Editing a small binder for a TfoX N-terminal domain-containing protein

The target is a TfoX N-terminal domain-containing protein from Planctomycetota.

Target sequence: MSEATETQTLGRAELDQLAKPRYGSFTLPTGARIVFMSLRRSVLYAIDAGVFDSEGNQVEGRLRERPARILAACLCDSKGARLYRDDEWERVDNLPPDVFEPLWAAVRKHLGFDDKAADDEAADSAKN

Starting binder sequence: MTLSEFEEFKEKVRRNPREYLEFMRSQPEFKESGFLDGYSDRELIEMFLAIVYKKFLKERRRRQ

Modelled complex:
């Protein structure tokens, strides 16, 4: 498309399209496929709101449980329907380590959690 | 700690945030949980200061 050869300023419709879930998958050594969707920022903040209490103390276990809570929010079937409710994170946390850890790594990559370049620019802007 | 001292601490942290960011990133529980993922350095510093503020308020209440 001709617009692809020029810098494009996105409108509301294009931004709304970018806000839709993006899907990824992870394949177990058995060949079985696990599907997951991207996480909205509001969901991330809701999960993390419970990490510290009103006095600033860590709520016991919440950091340890966080990967399972994020996975429960992201895991879905091939049609995008969630596999687990938010309150079922313990079922996800019970997955064997040789399934859980590589699945969590794949989801972290899909969510962009291991790229800090944009964070560095935001920190520079905050100095102003 | 007084309110004035807390305000000075906040300004010190905001002026030189690097060591506080490195401290947060080095904590095993934050690394293992991925807690710091998805947040900018600015967001992390403000989260840190908000936590410290809550502890500051708790300490003031205990002394009353």
């Amino acid at each position: 498309m001709s617009e692809a050869t020029e810098t494009q300023t996105l409108g509301r419709a294009e931004l709304d399209q970018l806000a839709k879930p993006r899907y990824g998958s992870f394949t177990l050594p058995t060949g079985a496929r696990i599907v997951f969707m991207s996480l909205r920022r509001s969901v991330l903040y809701a999960i993390d709101a419970g990490v510290f209490d009103s006095e600033g103390n860590q709520v016991e276990g919440r950091l340890r449980e966080r990967p399972a809570r994020i996975l429960a929010a992201c895991l879905c079937d091939s049609k995008g329907a969630r596999l687990y409710r938010d309150d079922e994170w313990e079922r996800v946390d019970n997955l064997p380590p040789d399934v859980f850890e590589p699945l969590w790594a794949a989801v972290r990559k899909h969510l962009g959690f291991d790229d800090k370049a944009a964070d560095d620019e935001a920190a520079d802007s905050a100095k102003n | 700690m007084t309110l004035s001292e807390f305000e000075e601490f906040k300004e010190k942290v905001r002026r030189n945030p690097r060591e506080y960011l490195e401290f947060m990133r080095s904590q095993p529980e934050f690394k293992e949980s991925g807690f710091l993922d998805g947040y900018s350095d600015r967001e992390l510093i403000e989260m840190f200061l908000a936590i410290v503020y809550k502890k500051f308020l708790k300490e003031r209440r205990r002394r009353q």

All structures and binding changes described here come from computer prediction, not from laboratory measurement.

In which direction does K54E push binding? Prediction: downward. The binder's Lys54 lies against the target's Ser54, Glu55 and Gly56, and with glutamate there the model cannot place the binder reliably. A negative charge is probably unwelcome beside this loop, which carries the acidic Asp53 and Glu55.

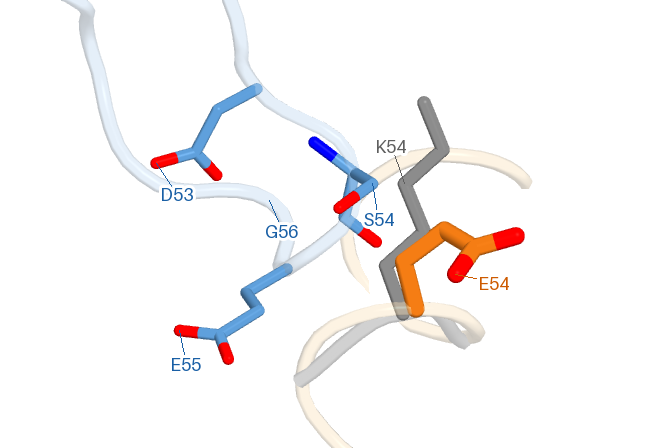
K54E is overlaid on the earlier pose near target Asp53, Ser54, Glu55 and Gly56, with the old side chain gray, the new one orange and target residues blue. The close-ups each come from a single predicted structure, whose polar contacts are dashed; the text goes by what most predictions agree on, which may be fewer bonds.

Is the candidate with S33T, Y39K and K58A an improvement on the baseline, still the starting design? Prediction: yes, a large one. Like the serine before it, the binder's Thr33 touches target Leu63 and Arg66 and makes a backbone hydrogen bond to Arg66, but it also reaches Pro67, plausibly through its extra methyl group.

Binder Tyr39 rested against target Leu44 and Tyr45 and hydrogen-bonded to Asp48. Lys39 instead forms a salt bridge with Asp48, though it sits near the like-charged Arg66. Binder Ala58 still touches target Glu55, without the lysine's salt bridge. Hydrogen bonds from binder Glu29 to target Gln58 and from binder Glu43 to target Tyr45 also disappear. This comparison cannot divide the credit among the edits, and all three enter the new baseline.

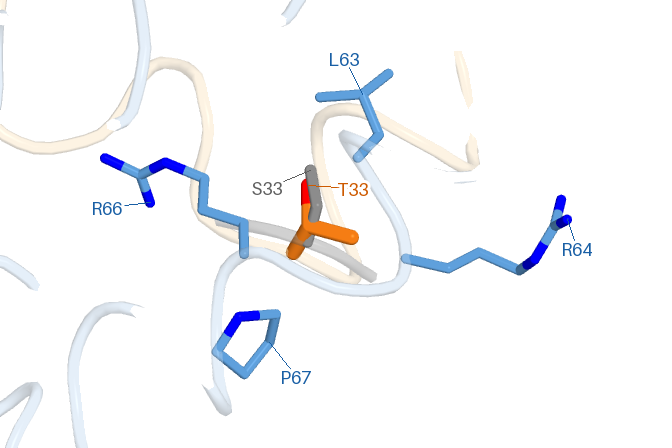
S33T is shown with target Leu63, Arg64, Arg66 and Pro67.

Does the D41L candidate bind more tightly or more loosely than the baseline? Prediction: much more loosely. Neither side chain at binder position 41 keeps in contact with the target, yet the pose shifts. Binder Lys39 loses its salt bridge to target Asp48, binder Ile51 leaves target Phe52, and binder Asp37 nears the like-charged target Asp115. The aspartate may help hold the binder's own shape.

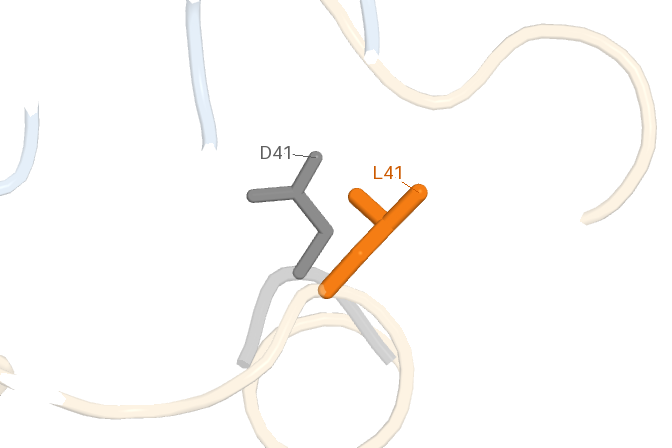
D41L is shown with the old binder overlaid on the new pose and no target residue near enough to draw.

How does F30I stack up against the baseline on binding? Prediction: far behind it. The binder's Phe30 rests against target Leu63, which isoleucine only grazes. The shorter, branched side chain seems unable to cover this hydrophobic spot as the ring does.

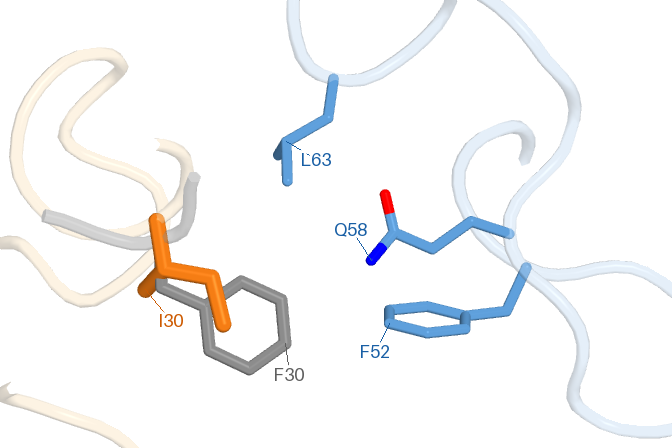
F30I is shown with target Phe52, Gln58 and Leu63.

Which way do E11A, I51V and K54L together move binding? Prediction: sharply downward. The model finds no dependable arrangement for the complex. Binder Glu11 has no lasting contact with the target, but Ile51 sits against target Phe52 and Gly56, and Lys54 lines the same loop. Shortening one and removing the other's charge may undermine this patch, though the effects cannot be separated.

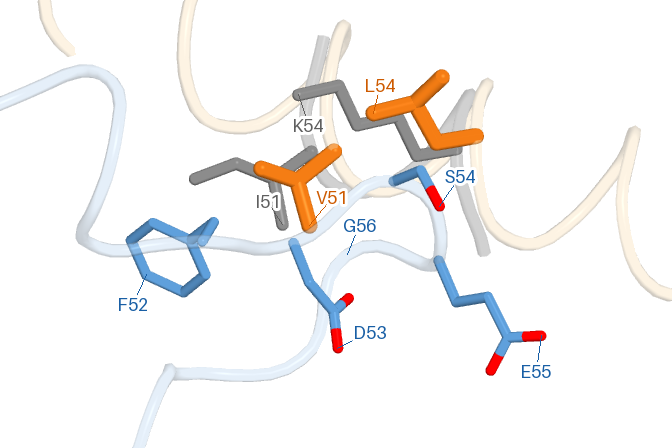
K54L and I51V are overlaid on the earlier pose beside target Phe52 through Gly56.

Does combining K31E, D41L and K54L improve on the baseline? Prediction: no, it is a long step backward. The binder's placement becomes uncertain. In the baseline, binder Lys31 only brushes target Arg108, while Lys54 meets the loop around target Glu55. Since D41L is already costly alone, this result says little about the other two edits.

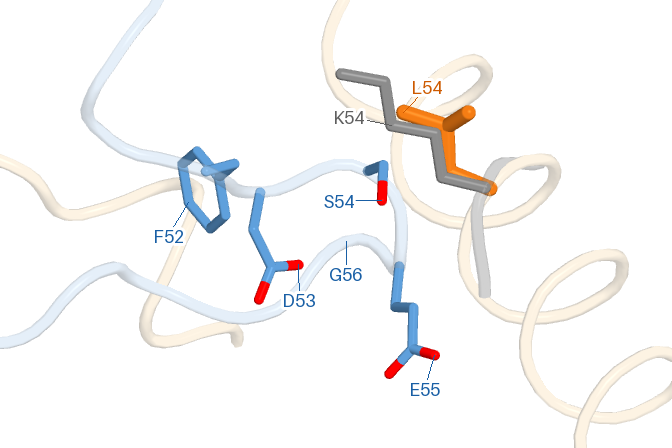
K54L is overlaid on the earlier pose beside target Phe52 through Gly56.

Is binding tighter or looser with I51V, K54L and K55L? Prediction: far looser. Again the model settles on no trustworthy complex. All three binder positions touch target Gly56 in the baseline, and Lys55 hydrogen-bonds to its backbone and to target Asn57. Leucine side chains offer neither hydrogen bonds nor charge, so they probably suit this polar loop poorly.

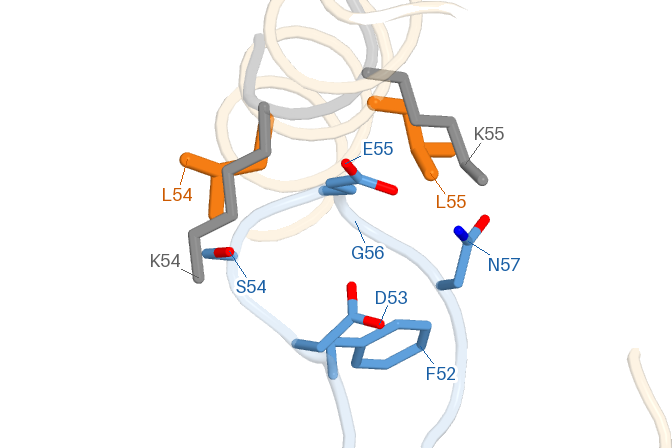
K54L and K55L are overlaid on the earlier pose beside target Phe52 through Asn57.

Where does the candidate with E32G, A58I and R61N stand against the baseline? Prediction: well behind it. The binder adopts a different pose. Its position 32 trades a glancing contact with target Trp104 for a backbone hydrogen bond to Arg108. Its position 58 leaves target Glu55 and just reaches Glu60, and its position 61 loses a faint contact with Glu55. Glycine may loosen the helix, or isoleucine may fit badly, but neither is tested alone.

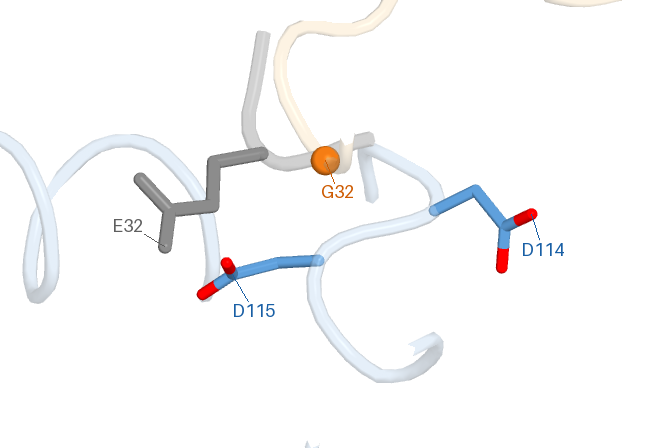
E32G is shown near target Asp114 and Asp115, with the old binder overlaid on the new pose.

In which direction does K31E alone push binding? Prediction: nowhere; it stays about the same. Where the binder's lysine merely brushes target Arg108, glutamate forms a salt bridge and a backbone hydrogen bond. Exposed charge pairs must compete with water, which may explain why these bring no clear gain. The baseline keeps Lys31.

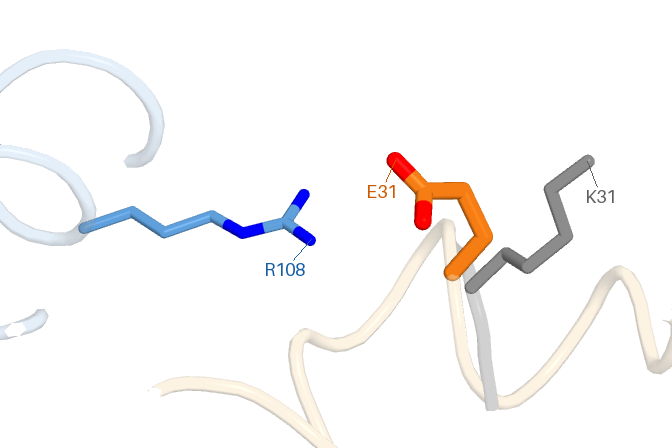
K31E is shown with target Arg108 and the old binder overlaid on the new pose.

Are K31D, F35Y and D37L together an improvement? Prediction: no, a major setback. No reliable pose emerges. In the baseline, binder Phe35 nestles among target Asp48, Val51, Phe52, Leu63 and Arg66, where tyrosine's hydroxyl may find no room. Binder Asp37 touches target Phe113 and forms a salt bridge with Arg108 that leucine cannot make. Either edit could be responsible, and K31D cannot be ruled out.

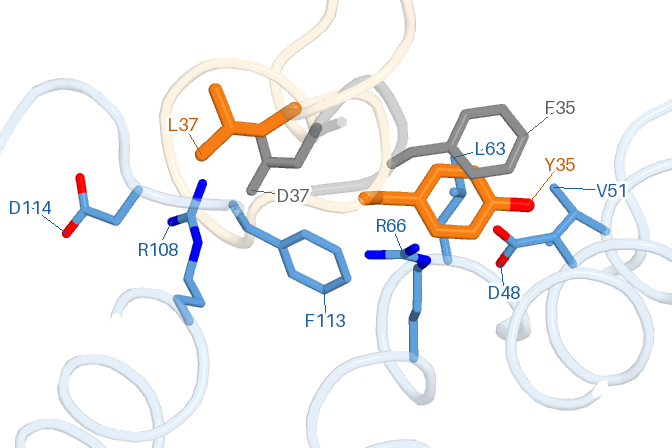
F35Y and D37L are overlaid on the earlier pose near target Asp48, Val51, Leu63, Arg66, Arg108 and Phe113.

Does I51M tighten or loosen the binder's hold? Prediction: it loosens it greatly. The binder's methionine still touches target Phe52 but loses isoleucine's contact with Gly56. Being hydrophobic is apparently not enough here, and isoleucine's stiffer, branched shape may be what fits.

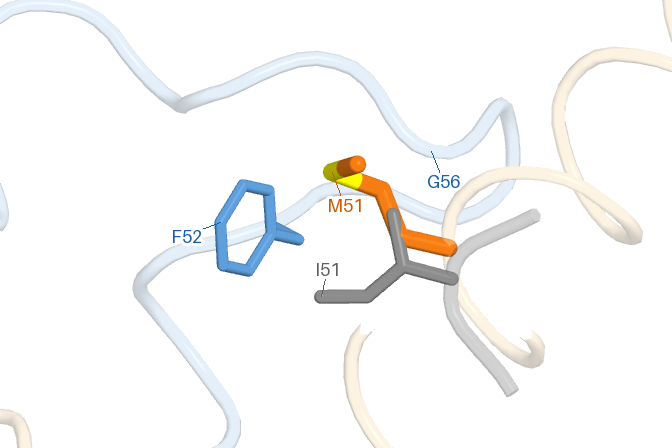
I51M is shown with target Phe52 and Gly56.

How does A50R compare with the baseline on binding? Prediction: roughly level. Neither alanine nor arginine at binder position 50 engages the target consistently in this pose, which probably explains why so large a change is tolerated. The edit is not kept.

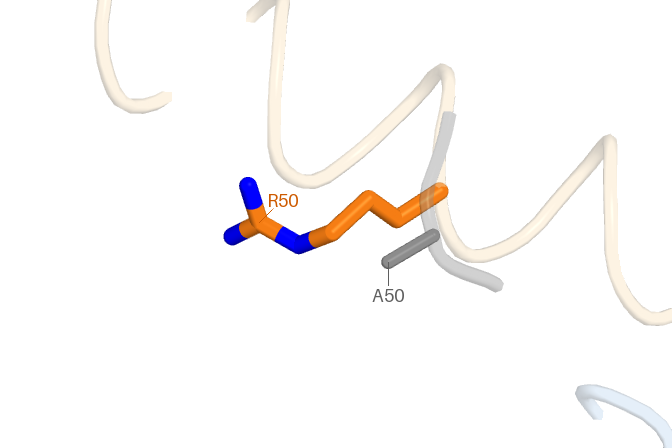
A50R is shown with no target residue near enough to draw.

Which way does L3E move binding? Prediction: essentially nowhere. Position 3 lies in the binder's first helix and has no regular partner on the target before or after the edit. The new charge seems to have nothing to act on, and Leu3 stays.

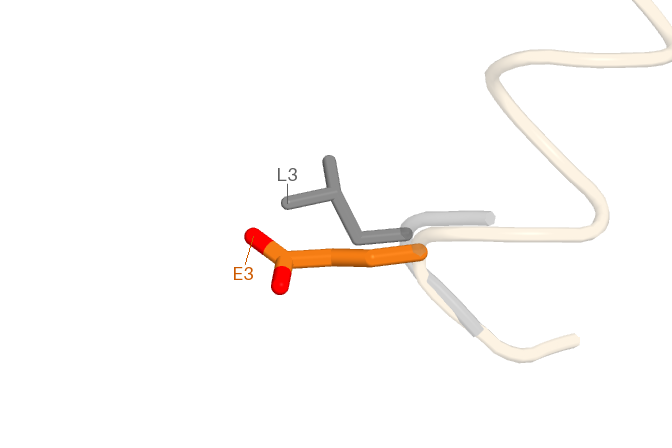
L3E is shown without target residues, as none is close.

Is E11A by itself an improvement on the baseline? Prediction: no, the two are roughly equal. Neither side chain at binder position 11 maintains contact with the target, and the edit is left out. This suggests that the earlier loss with E11A, I51V and K54L came from one or both of the interface edits.

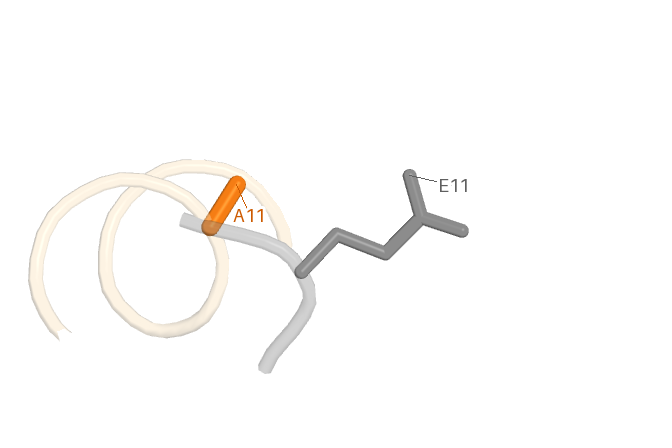
E11A is shown with no target residue in drawing range.

Does the candidate with T33N, F35L and R61Y bind more tightly or more loosely? Prediction: much more loosely. Its position on the target is too uncertain to read new contacts. Binder Thr33 and Phe35 both meet target Leu63 and Arg66 in the baseline, so losing a methyl group and an aromatic ring may weaken the same patch. Binder Arg61 only skims target Glu55, but the part played by R61Y is unknown.

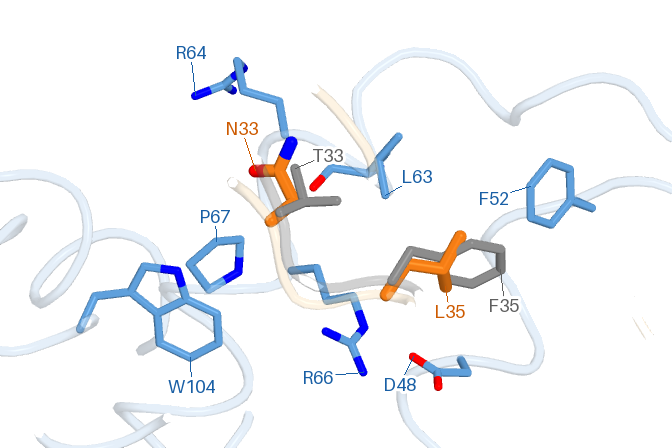
T33N and F35L are shown with target Asp48, Phe52, Leu63, Arg66 and Pro67.

How does E29Y stack up against the baseline? Prediction: far behind it. The binder's Glu29 leans against target Leu63, whereas tyrosine hardly reaches it. A bulky ring may fit here less well than a flexible chain, although this small contact change does not fully explain so large a drop.

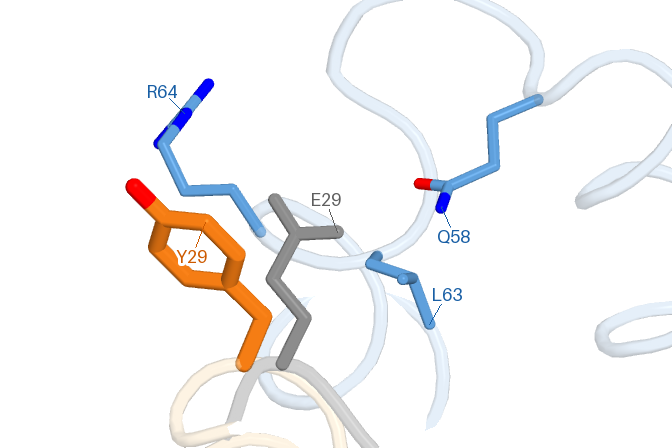
E29Y is shown with target Gln58, Leu63 and Arg64.

In which direction do E29V, F35W and A58L push binding? Prediction: steeply downward. The model cannot dock this candidate with any certainty. Binder Glu29, Phe35 and Ala58 all touch the target in the baseline. Valine may be too short to reach target Leu63, tryptophan too large for the site beside target Val51 and Phe52, or leucine too bulky by target Glu55. The grouped result cannot tell these apart.

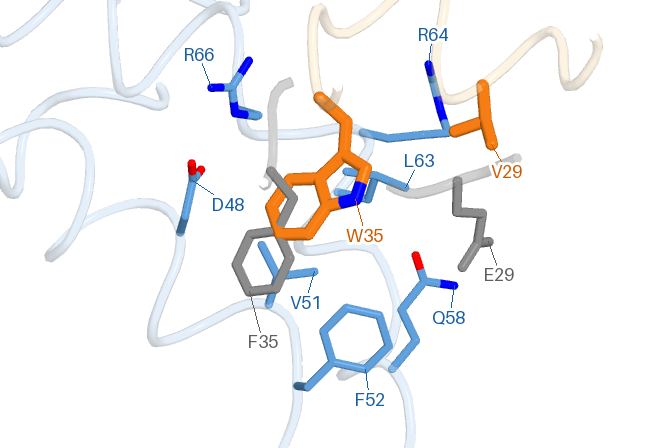
F35W and E29V are shown with target Asp48, Val51, Phe52, Gln58, Leu63 and Arg66.

Is A58K, which restores the starting residue, an improvement? Prediction: no, a big step backward. The binder's Lys58 regains its salt bridge with target Glu55, while binder Lys54 loses contact with target Ser54. The long side chain may disturb how the helix sits against the loop. This reversal isolates position 58 and suggests that K58A contributed to the earlier gain.

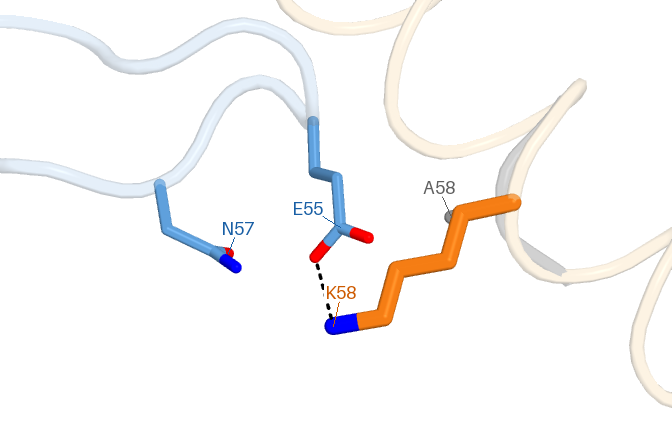
A58K is shown with target Glu55 and Asn57 and the old binder overlaid on the new pose.

Does K55N make the binder hold more tightly or more loosely? Prediction: more tightly. The binder's Lys55 hydrogen-bonds to target Asn57 and the backbone of Gly56. Asn55 instead hydrogen-bonds to the backbone of target Ala49 and Phe52 and sits against Asp53 and Ser54. Its short amide may let the helix settle closer to these backbone groups.

The pose shifts as well. Binder Met1, Phe30 and Phe48 gain contacts with target Glu55, Gln58 and Phe52, respectively. Binder Ile51 leaves target Gly56, binder Lys54 leaves target Ser54, and binder Lys39 loses its salt bridge with target Asp48. K55N joins the baseline.

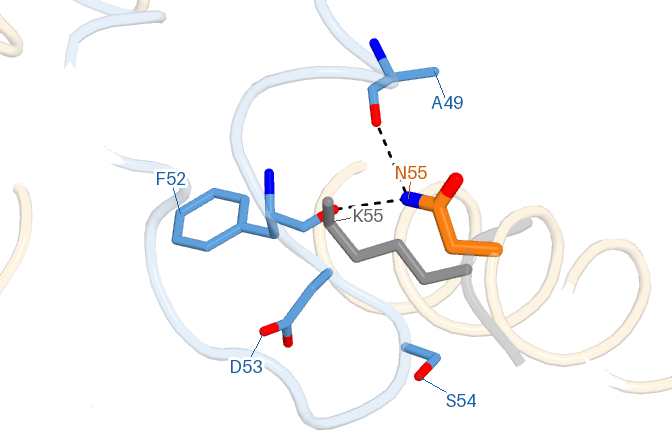
K55N is shown with target Ala49, Phe52, Asp53 and Ser54 and the old binder overlaid on the new pose.

The best design overall carries S33T, Y39K, K55N and K58A. It is predicted to bind far better than the starting design, and its interface is modelled with confidence.

Final binder sequence: MTLSEFEEFKEKVRRNPREYLEFMRSQPEFKETGFLDGKSDRELIEMFLAIVYKNFLAERRRRQ

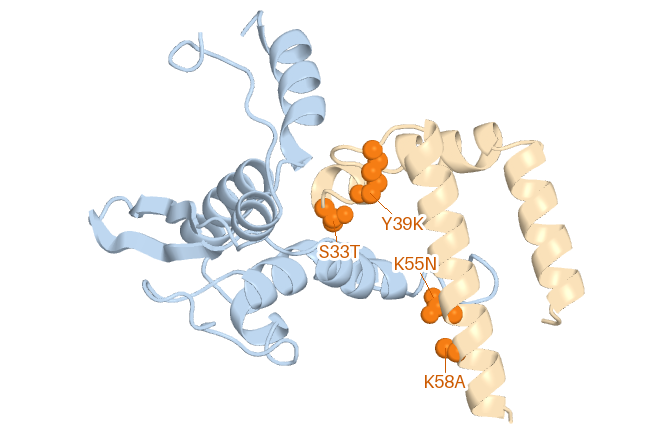
The whole final complex shows the target in pale blue, the binder in pale orange and the side chains that differ from the start as orange spheres.

For this target, the predictions favor close-fitting hydrophobic cover around its Val51, Phe52 and Leu63. On the binder, that means phenylalanine at position 30 and isoleucine at 51, supported by Glu29 and Phe48. Phe35 looks central, although it is only ever changed alongside other residues. Binder Thr33 and Gly34 hold target Arg66 through backbone hydrogen bonds, and binder Asp37 pairs with target Arg108.

Along the target's Ala49 to Glu55 stretch, the predictions favor a short polar asparagine at binder position 55 and a small alanine at 58. Lysine remains the best residue tried at binder position 54, where it ends up against target Tyr45 and Ala49. Binder Asp41 is worth keeping even without a direct contact, while positions 3, 11, 31 and 50 tolerate the single edits tried before the final shift in pose.

The predictions argue against glutamate at binder position 54, leucines facing the target's polar loop, and reshaping the side chains that cover its Phe52 and Leu63. They also give no reason to add salt bridges for their own sake: one at binder position 31 brings no clear gain, one at 58 accompanies a large loss, and the best design does without the one at 39.